User: The target is an S-protein homolog from Citrus: MLLLSLIISSMCMMSNAVRRRQVNITNKVGKNVLVRCRSKNDDLHEHLLRNDQTYSFSFKHNIFRTTLFFCRFTWDDKLHCFNIYDAHRDACTNCNWSFFTDGPCLAETPKNKTTCFIYH

The starting nanobody, numbered sequentially, is: QVQLQESGGGLVQAGGSLRLSCAASRSISSFDGINWYRQPPGMQRELVATIYKDGTTNYADSVKGRFTISRDRARNTVYLQMNSLKPEDTGVYYCNAAEIDIARRYTTFYWGQGTQVTVSS

Folding the sequences together gives this model.
């Protein structure tokens, strides 16, 4: 009884921890940037980021659905778009993005690895 | 995984020379490019020199004619020869290797730890 309860509780806590994802998005453009990220079910609204500021959000990862967060980054009256999280592309549980003039970059594990993309 | 180790930094008087080395744990022929970046005190990291897979090179305007990037495939090492050094060349110098995935439209960078270069007047 007590041992089974502890096993079930541990499995539930591990399942919740494994299912949560966090995305951190740091502005490296050198200018103020308006950021708006959306998924199928969520609108995270506009955020003004100064250079070196970070915007963060989290969500539960669904093992059968493709989670996608699409973001618009606006500076100098120009739109730049990128899928900041794509469950098919991304394996990180704590995803550290920096977006530059030329594109967004993901800090990988090990910590000396960075993957950079082009805006859509 | 890929490891890059810089060496050859130090203190040198203006007008002097240093040669930086970047040793890779994987064949340097497997990368699309190898770069040297520098970060001056209180400033952002900036690109200094590139050597592409095909051996062509590119330099920042501030170092053209003074710096030379080269490679030794047998030793898996890339070099930055820095001549006629100026106090403005002071900073942490980073080696970086790039892999381009054209089909998926991304580039992966592997960074070294950096080596300090200080040019005194």
């Amino acid at each position: 009884m007590l041992l089974l309860s502890l096993i079930i509780s541990s499995m539930c806590m591990m399942s919740n921890a494994v299912r949560r994802r966090q995305v951190n998005i740091t502005n490296k453009v050198g200018k103020n940037v308006l950021v708006r990220c959306r998924s199928k079910n969520d609108d995270l609204h506009e955020h003004l980021l100064r250079n070196d500021q970070t915007y963060s959000f989290s969500f539960k990862h669904n093992i059968f659905r493709t989670t996608l967060f699409f973001c618009r980054f606006t500076w100098d009256d120009k739109l730049h778009c990128f899928n900041i999280y794509d469950a098919h592309r991304d394996a990180c549980t704590n995803c550290n993005w920096s977006f530059f003039t030329d594109g967004p970059c993901l800090a990988e594990t090990p910590k000396n690895k960075t993957t950079c993309f082009i805006y859509h | 995984q890929v490891q890059l180790q810089e060496s050859g930094g130090g203190l040198v008087q203006a007008g002097g020379s240093l040669r930086l080395s970047c040793a890779a744990s994987r064949s340097i022929s497997s990368f699309d490019g190898i770069n040297w970046y520098r970060q001056p005190p209180g400033m952002q990291r900036e690109l200094v020199a590139t050597i592409y897979k095909d051996g062509t090179t590119n330099y920042a305007d501030s170092v053209k004619g003074r710096f030379t990037i080269s490679r030794d495939r047998a030793r898996n090492t890339v070099y930055l020869q820095m001549n006629s050094l100026k106090p403005e060349d002071t900073g942490v110098y980073y080696c970086n290797a790039a892999e381009i995935d054209i089909a998926r439209r991304y580039t992966t960078f592997y960074w070294g730890q950096g080596t300090q270069v200080t040019v005194s007047s």

Expert: All structures and binding outcomes here are computational estimates, and none has been measured.

User: What do the nanobody replacements Arg105→Leu and Thr108→Asn do in CDR3?

Expert: Arg105 grazes the target's Cys116, Phe117 and Ile118, while Thr108 rests against its Lys113. The pair is predicted to be severely damaging. No reliable pose emerges, leaving the cause unclear, and the starting design remains the reference.

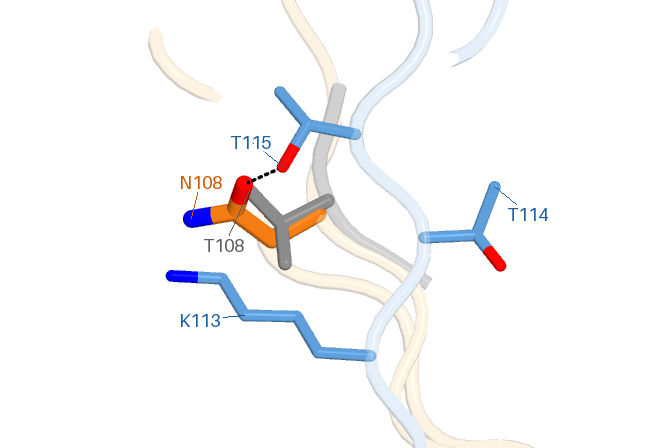
Thr108→Asn near Lys113, Thr114 and Thr115, with the old side chain gray, the new orange and target residues blue. Here and below, any dashes link polar atoms that lie close in one sampled model; the discussion ignores those that don't recur across predictions.

User: How about Thr56→Gly, Tyr106→Arg and Phe109→Tyr?

Expert: Thr56, in CDR2, has no stable contact. Tyr106 lies against target Thr115 and Phe117; Phe109 makes a backbone-to-backbone hydrogen bond with target Thr114 and leans on Cys116. This candidate ranks better and becomes the reference. The contacts are unchanged and don't explain the gain, though arginine's long chain appears able to stand in for the ring.

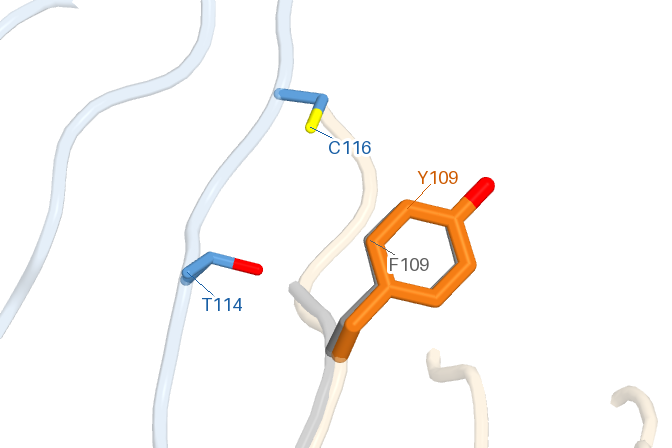
Phe109→Tyr beside target Thr114 and Cys116.

User: And Ile34→Met, Tyr52→Thr, Ile102→Arg and Thr108→Ile?

Expert: The first three, one per CDR, have no lasting target contact; Thr108 meets the target's Lys113. Together they are predicted to be advantageous, and all carry forward. Ile108 still touches Lys113 and may suit its hydrocarbon stem, but the credit cannot be divided.

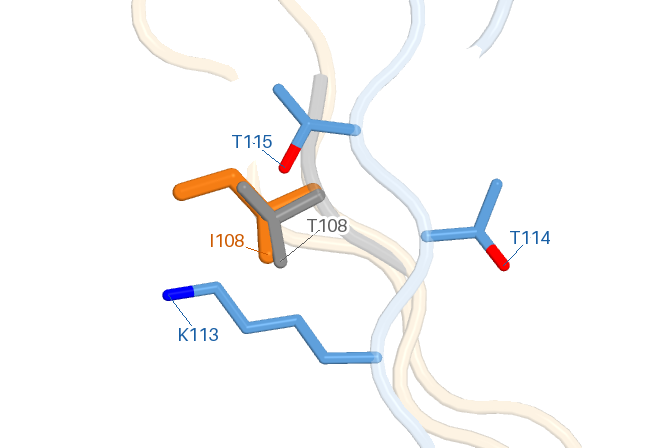
Thr108→Ile with target Lys113, Thr114 and Thr115.

User: What follows from Arg105→Tyr, Thr107→Val and Tyr109→Trp?

Expert: Arg105 skims target residues 116–119, Thr107 pairs its backbone with Cys116, and Tyr109 bonds to Thr114 while touching Cys116. The candidate ranks far worse. Both backbone bonds survive, but Trp109 leans on Thr114 instead of Cys116, and nanobody Val2 loses its hydrogen bond to target Asn112. The larger ring may fit poorly.

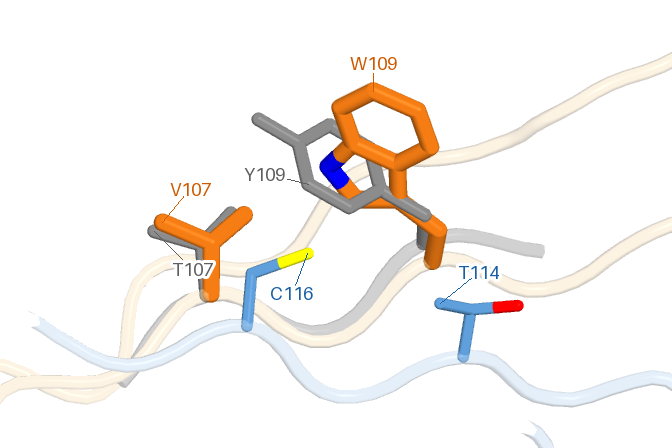
Tyr109→Trp and Thr107→Val by target Thr114 and Cys116.

User: Suppose we take Arg105→Asn, Tyr109→Arg and Tyr110→Arg.

Expert: Arg105 is peripheral, Tyr109 contacts target Thr114 and Cys116, and Tyr110 lies against target Lys113. Heavy damage is predicted, with no dependable pose. Added positive charge near Lys113 might be repelled, but that is conjecture.

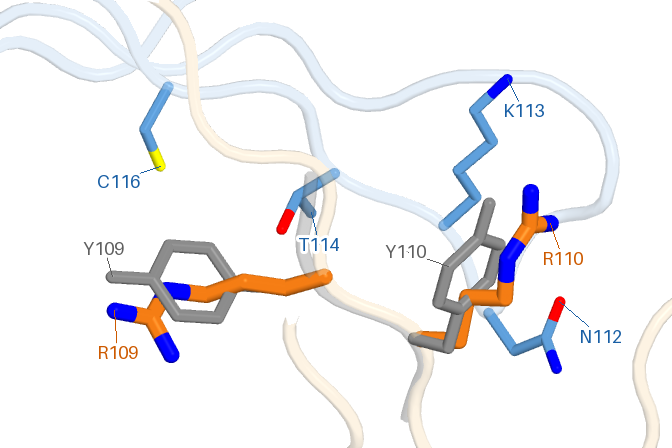
Tyr109→Arg and Tyr110→Arg near target Asn112, Lys113, Thr114 and Cys116.

User: What about Arg104→Thr with Tyr109→Asp?

Expert: Arg104 only brushes the target's Phe117, while Tyr109 sits on Thr114 and Cys116. This ranks far below the reference. The model finds no trustworthy arrangement, so contacts offer no explanation.

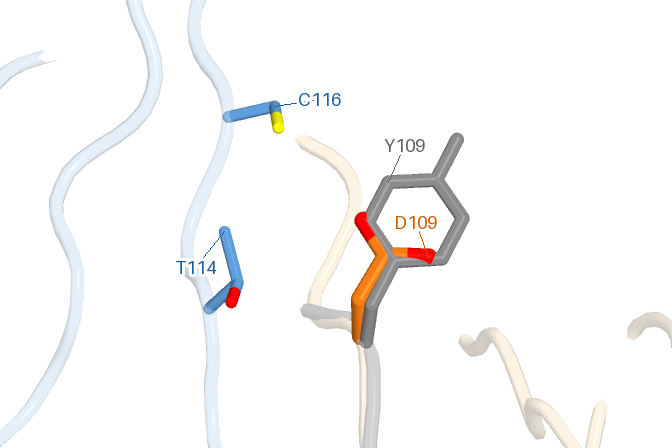
Tyr109→Asp near target Thr114 and Cys116, with the variant laid onto the earlier pose.

User: And Arg104→Leu with Tyr109→Thr?

Expert: The same light touch on target Phe117 and contacts with Thr114 and Cys116 are at stake. The predicted effect is strongly damaging. Thr109 adds a hydrogen bond to Thr114's backbone but leaves Cys116, Leu104 has no stable contact, and nanobody Val2 releases target Asn112. Arg104 may matter more than its light contact suggests.

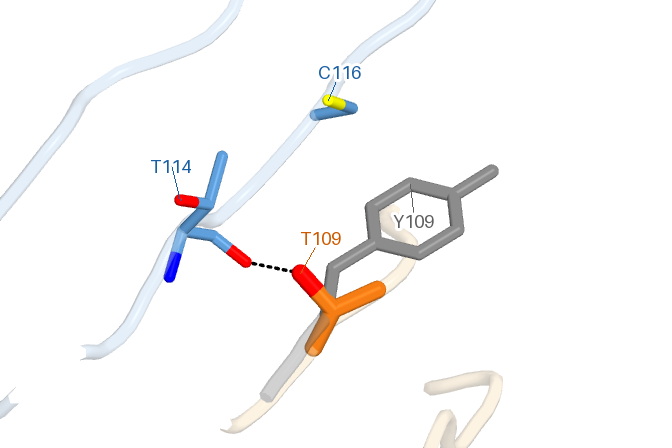
Tyr109→Thr alongside target Thr114 and Cys116.

User: How do Gly33→Ala and Glu99→Asp fare?

Expert: Neither position, in CDR1 and CDR3 respectively, steadily touches the target. The candidate ranks better, making it the new reference. Both remain out of contact, but nanobody Gln1 now settles against target Pro110. An indirect effect on loop shape is plausible.

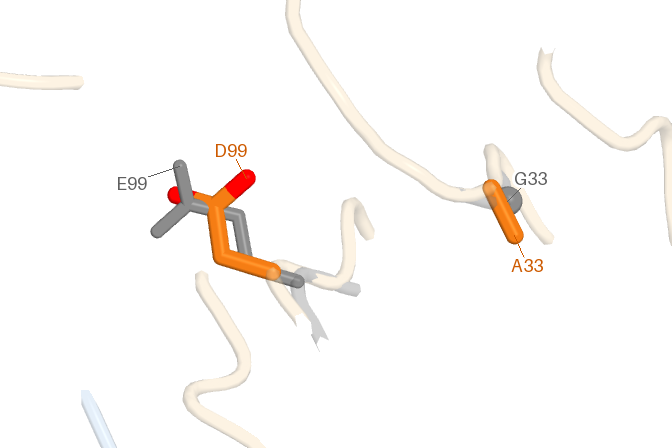
Gly33→Ala and Glu99→Asp, with no target residue close enough to draw.

User: What happens with Arg105→Ser and Arg106→Ile?

Expert: Arg105 grazes target residues 116–118, and Arg106 rests on Thr115 and Phe117. The ranking falls sharply. The pose shifts, neither new residue holds a contact, and nanobody Trp111 loses a hydrogen bond to target Asn112. Branched isoleucine may sit badly in this part of the loop.

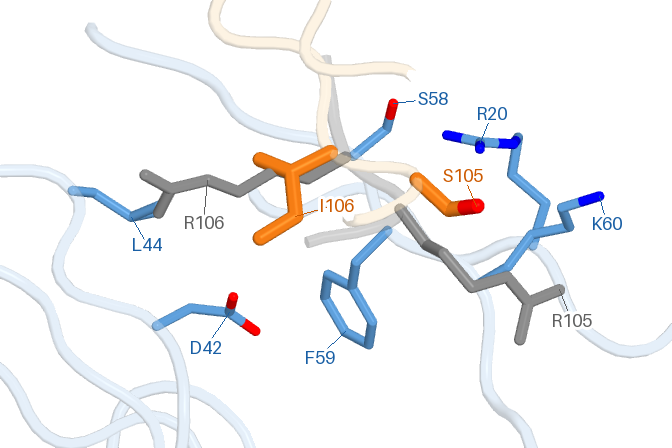
Arg106→Ile and Arg105→Ser, with the old binder laid onto the new pose, near target Arg20, Asp42, Leu44, Ser58, Phe59 and Lys60.

User: What if Thr52→Tyr and Arg102→Ile restore two starting residues?

Expert: Neither has a consistent target contact. The reversal ranks worse. The restored residues make none either, so Thr52, Arg102 or both seem useful for reasons the contacts don't reveal.

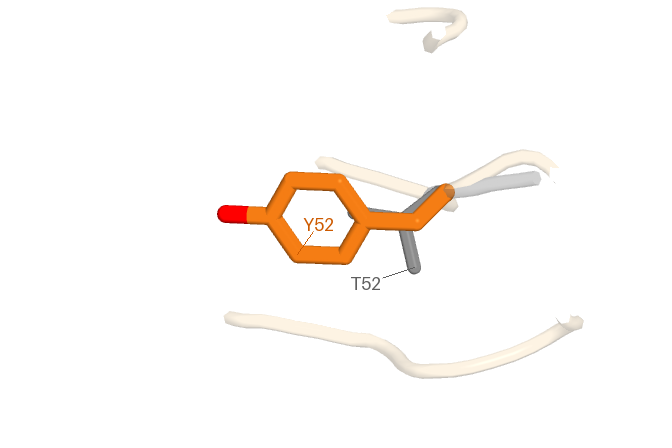
Thr52→Tyr, with no target residue within drawing range.

User: And Arg105→Lys, Arg106→Trp and Tyr109→Leu?

Expert: On the target, Arg105 skims residues 116–118, Arg106 covers Thr115 and Phe117, and Tyr109 meets Thr114 and Cys116. The combination is predicted to be very damaging. All those contacts persist, leaving the drop unexplained.

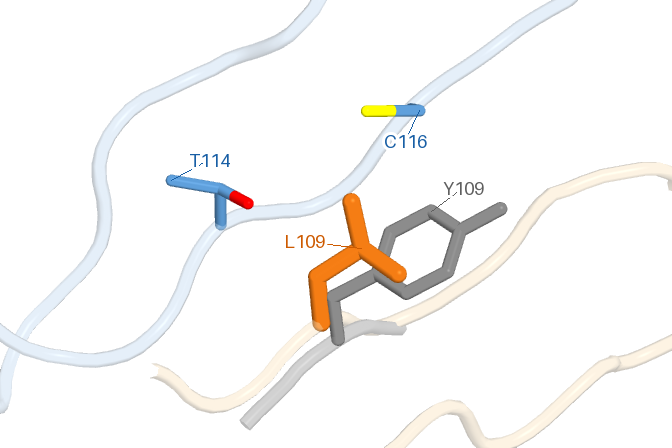
Tyr109→Leu next to target Thr114 and Cys116.

User: How does Arg105→Ser do with Tyr110→Phe?

Expert: Arg105 lightly touches target residues 116–118, and Tyr110 presses on Lys113. The pair is predicted to be tolerated, ranking about level, so the reference stays. Both contacts remain, suggesting that Tyr110's hydroxyl is dispensable. Ser105's acceptability here also casts suspicion on Ile106 in the earlier pose shift.

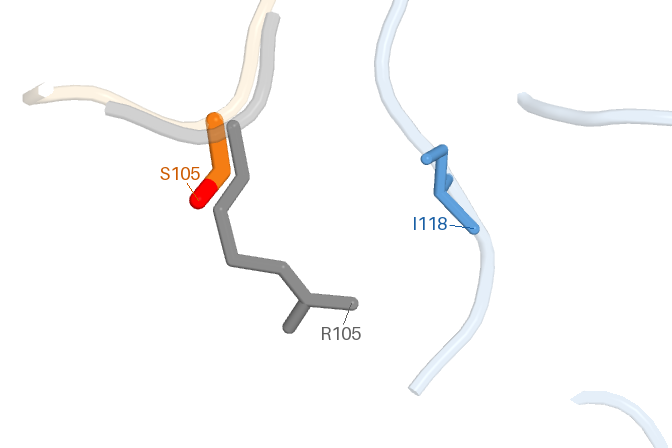
Arg105→Ser near target Ile118.

User: Consider Arg106→Leu, Thr107→Met, Tyr109→Ile and Tyr110→Phe.

Expert: Their target partners are, in order, Thr115 and Phe117; Cys116; Thr114 and Cys116; and Lys113. This candidate ranks worse. Met107 adds packing against Cys116, which Ile109 gives up. Nanobody Gln1 trades target Pro110 for a hydrogen bond to Lys111, and nanobody Gln44 bonds to target Asp52. However, nanobody Val2 and Trp111 each lose a bond to target Asn112, which may outweigh the gains.

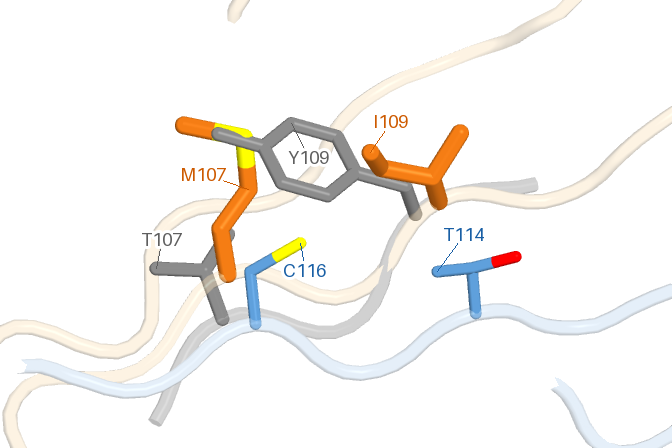
Tyr109→Ile and Thr107→Met against target Thr114 and Cys116.

User: What about Arg105→Tyr and Thr107→Tyr?

Expert: Arg105 brushes target residues 116–118, and Thr107 shares a backbone bond with Cys116. The prediction is that they are damaging. Tyr107 keeps that bond and adds packing on Cys116 and Ile118, while Tyr105 stays peripheral. The extra contact doesn't account for the decline.

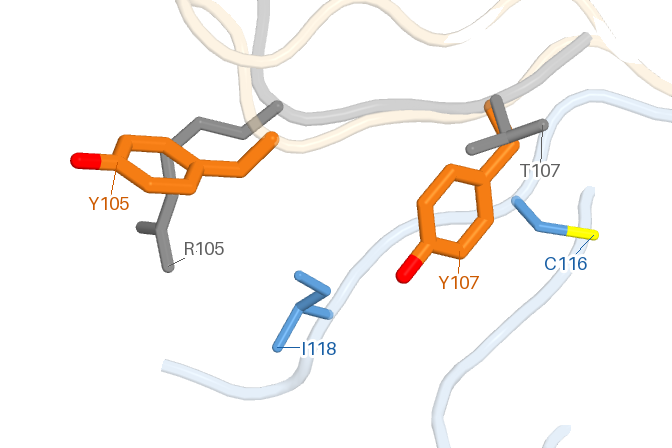
Thr107→Tyr and Arg105→Tyr near target Cys116 and Ile118.

User: And Arg106→Gly with Tyr109→Asn?

Expert: Arg106 lies on target Thr115 and Phe117; Tyr109 bonds to Thr114 and touches Cys116. The pair ranks better and becomes the reference. Gly106 only skims the target, and Asn109 keeps just the backbone bond. Meanwhile, nanobody Arg104 gains packing on target Arg89 and a salt bridge with Glu108, and nanobody Gln44 hydrogen-bonds to target Thr101. Glycine may give Arg104 room or flexibility to reach, though neither replacement is tested alone.

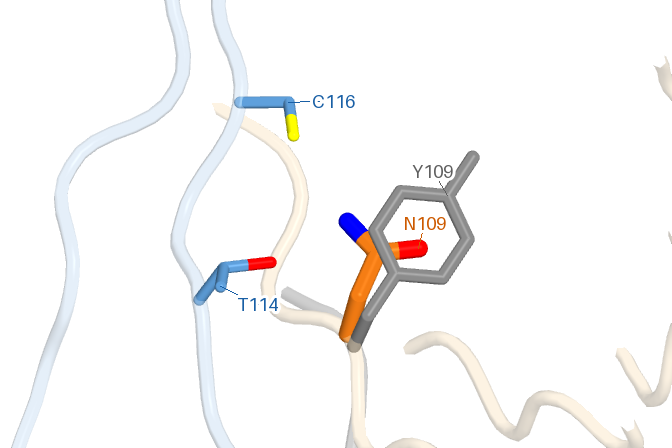
Tyr109→Asn by target Thr114 and Cys116.

User: Which design is best overall?

Expert: That one, which ranks far better than the start and has a confidently predicted interface: QVQLQESGGGLVQAGGSLRLSCAASRSISSFDAMNWYRQPPGMQRELVATITKDGGTNYADSVKGRFTISRDRARNTVYLQMNSLKPEDTGVYYCNAADIDRARRGTINYWGQGTQVTVSS

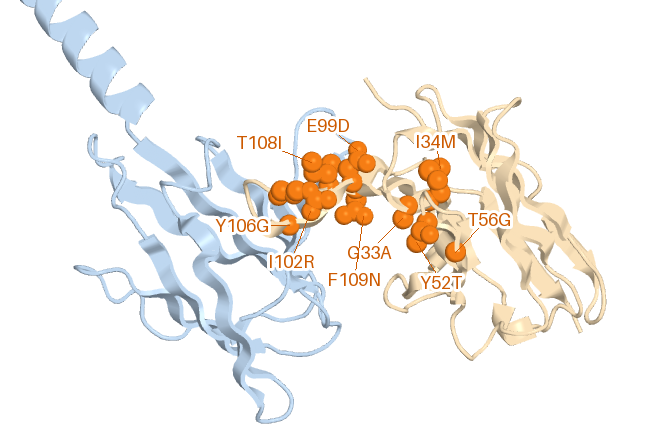
The final complex, target pale blue and nanobody pale orange, with side chains that differ from the start as orange spheres.

User: What does this target want from a binder?

Expert: The predictions favor a strand-like pairing, with the backbones of nanobody Thr107, Asn109 and Trp111 bonded to target Cys116, Thr114 and Asn112. Framework residues help: Gln1 on target Pro110, Val2 on Asn112 and Gln44 on Thr101.

For nanobody side chains, they favor arginine at 104, bridging to target Glu108 and lying against Arg89, Thr115 and Phe117, together with glycine at 106 and asparagine at 109. Isoleucine at 108 and an aromatic ring at 110 suit the target's Lys113, while 105 accepts serine. Away from the interface, the pairs Ala33 with Asp99 and Thr52 with Arg102 are worth keeping.

They disfavor candidates that replace Arg104 or Thr107, put isoleucine, leucine or tryptophan at 106, put charge at 109, or loosen the bonds to target Asn112. Since every candidate combines replacements, these preferences for single positions remain inferences.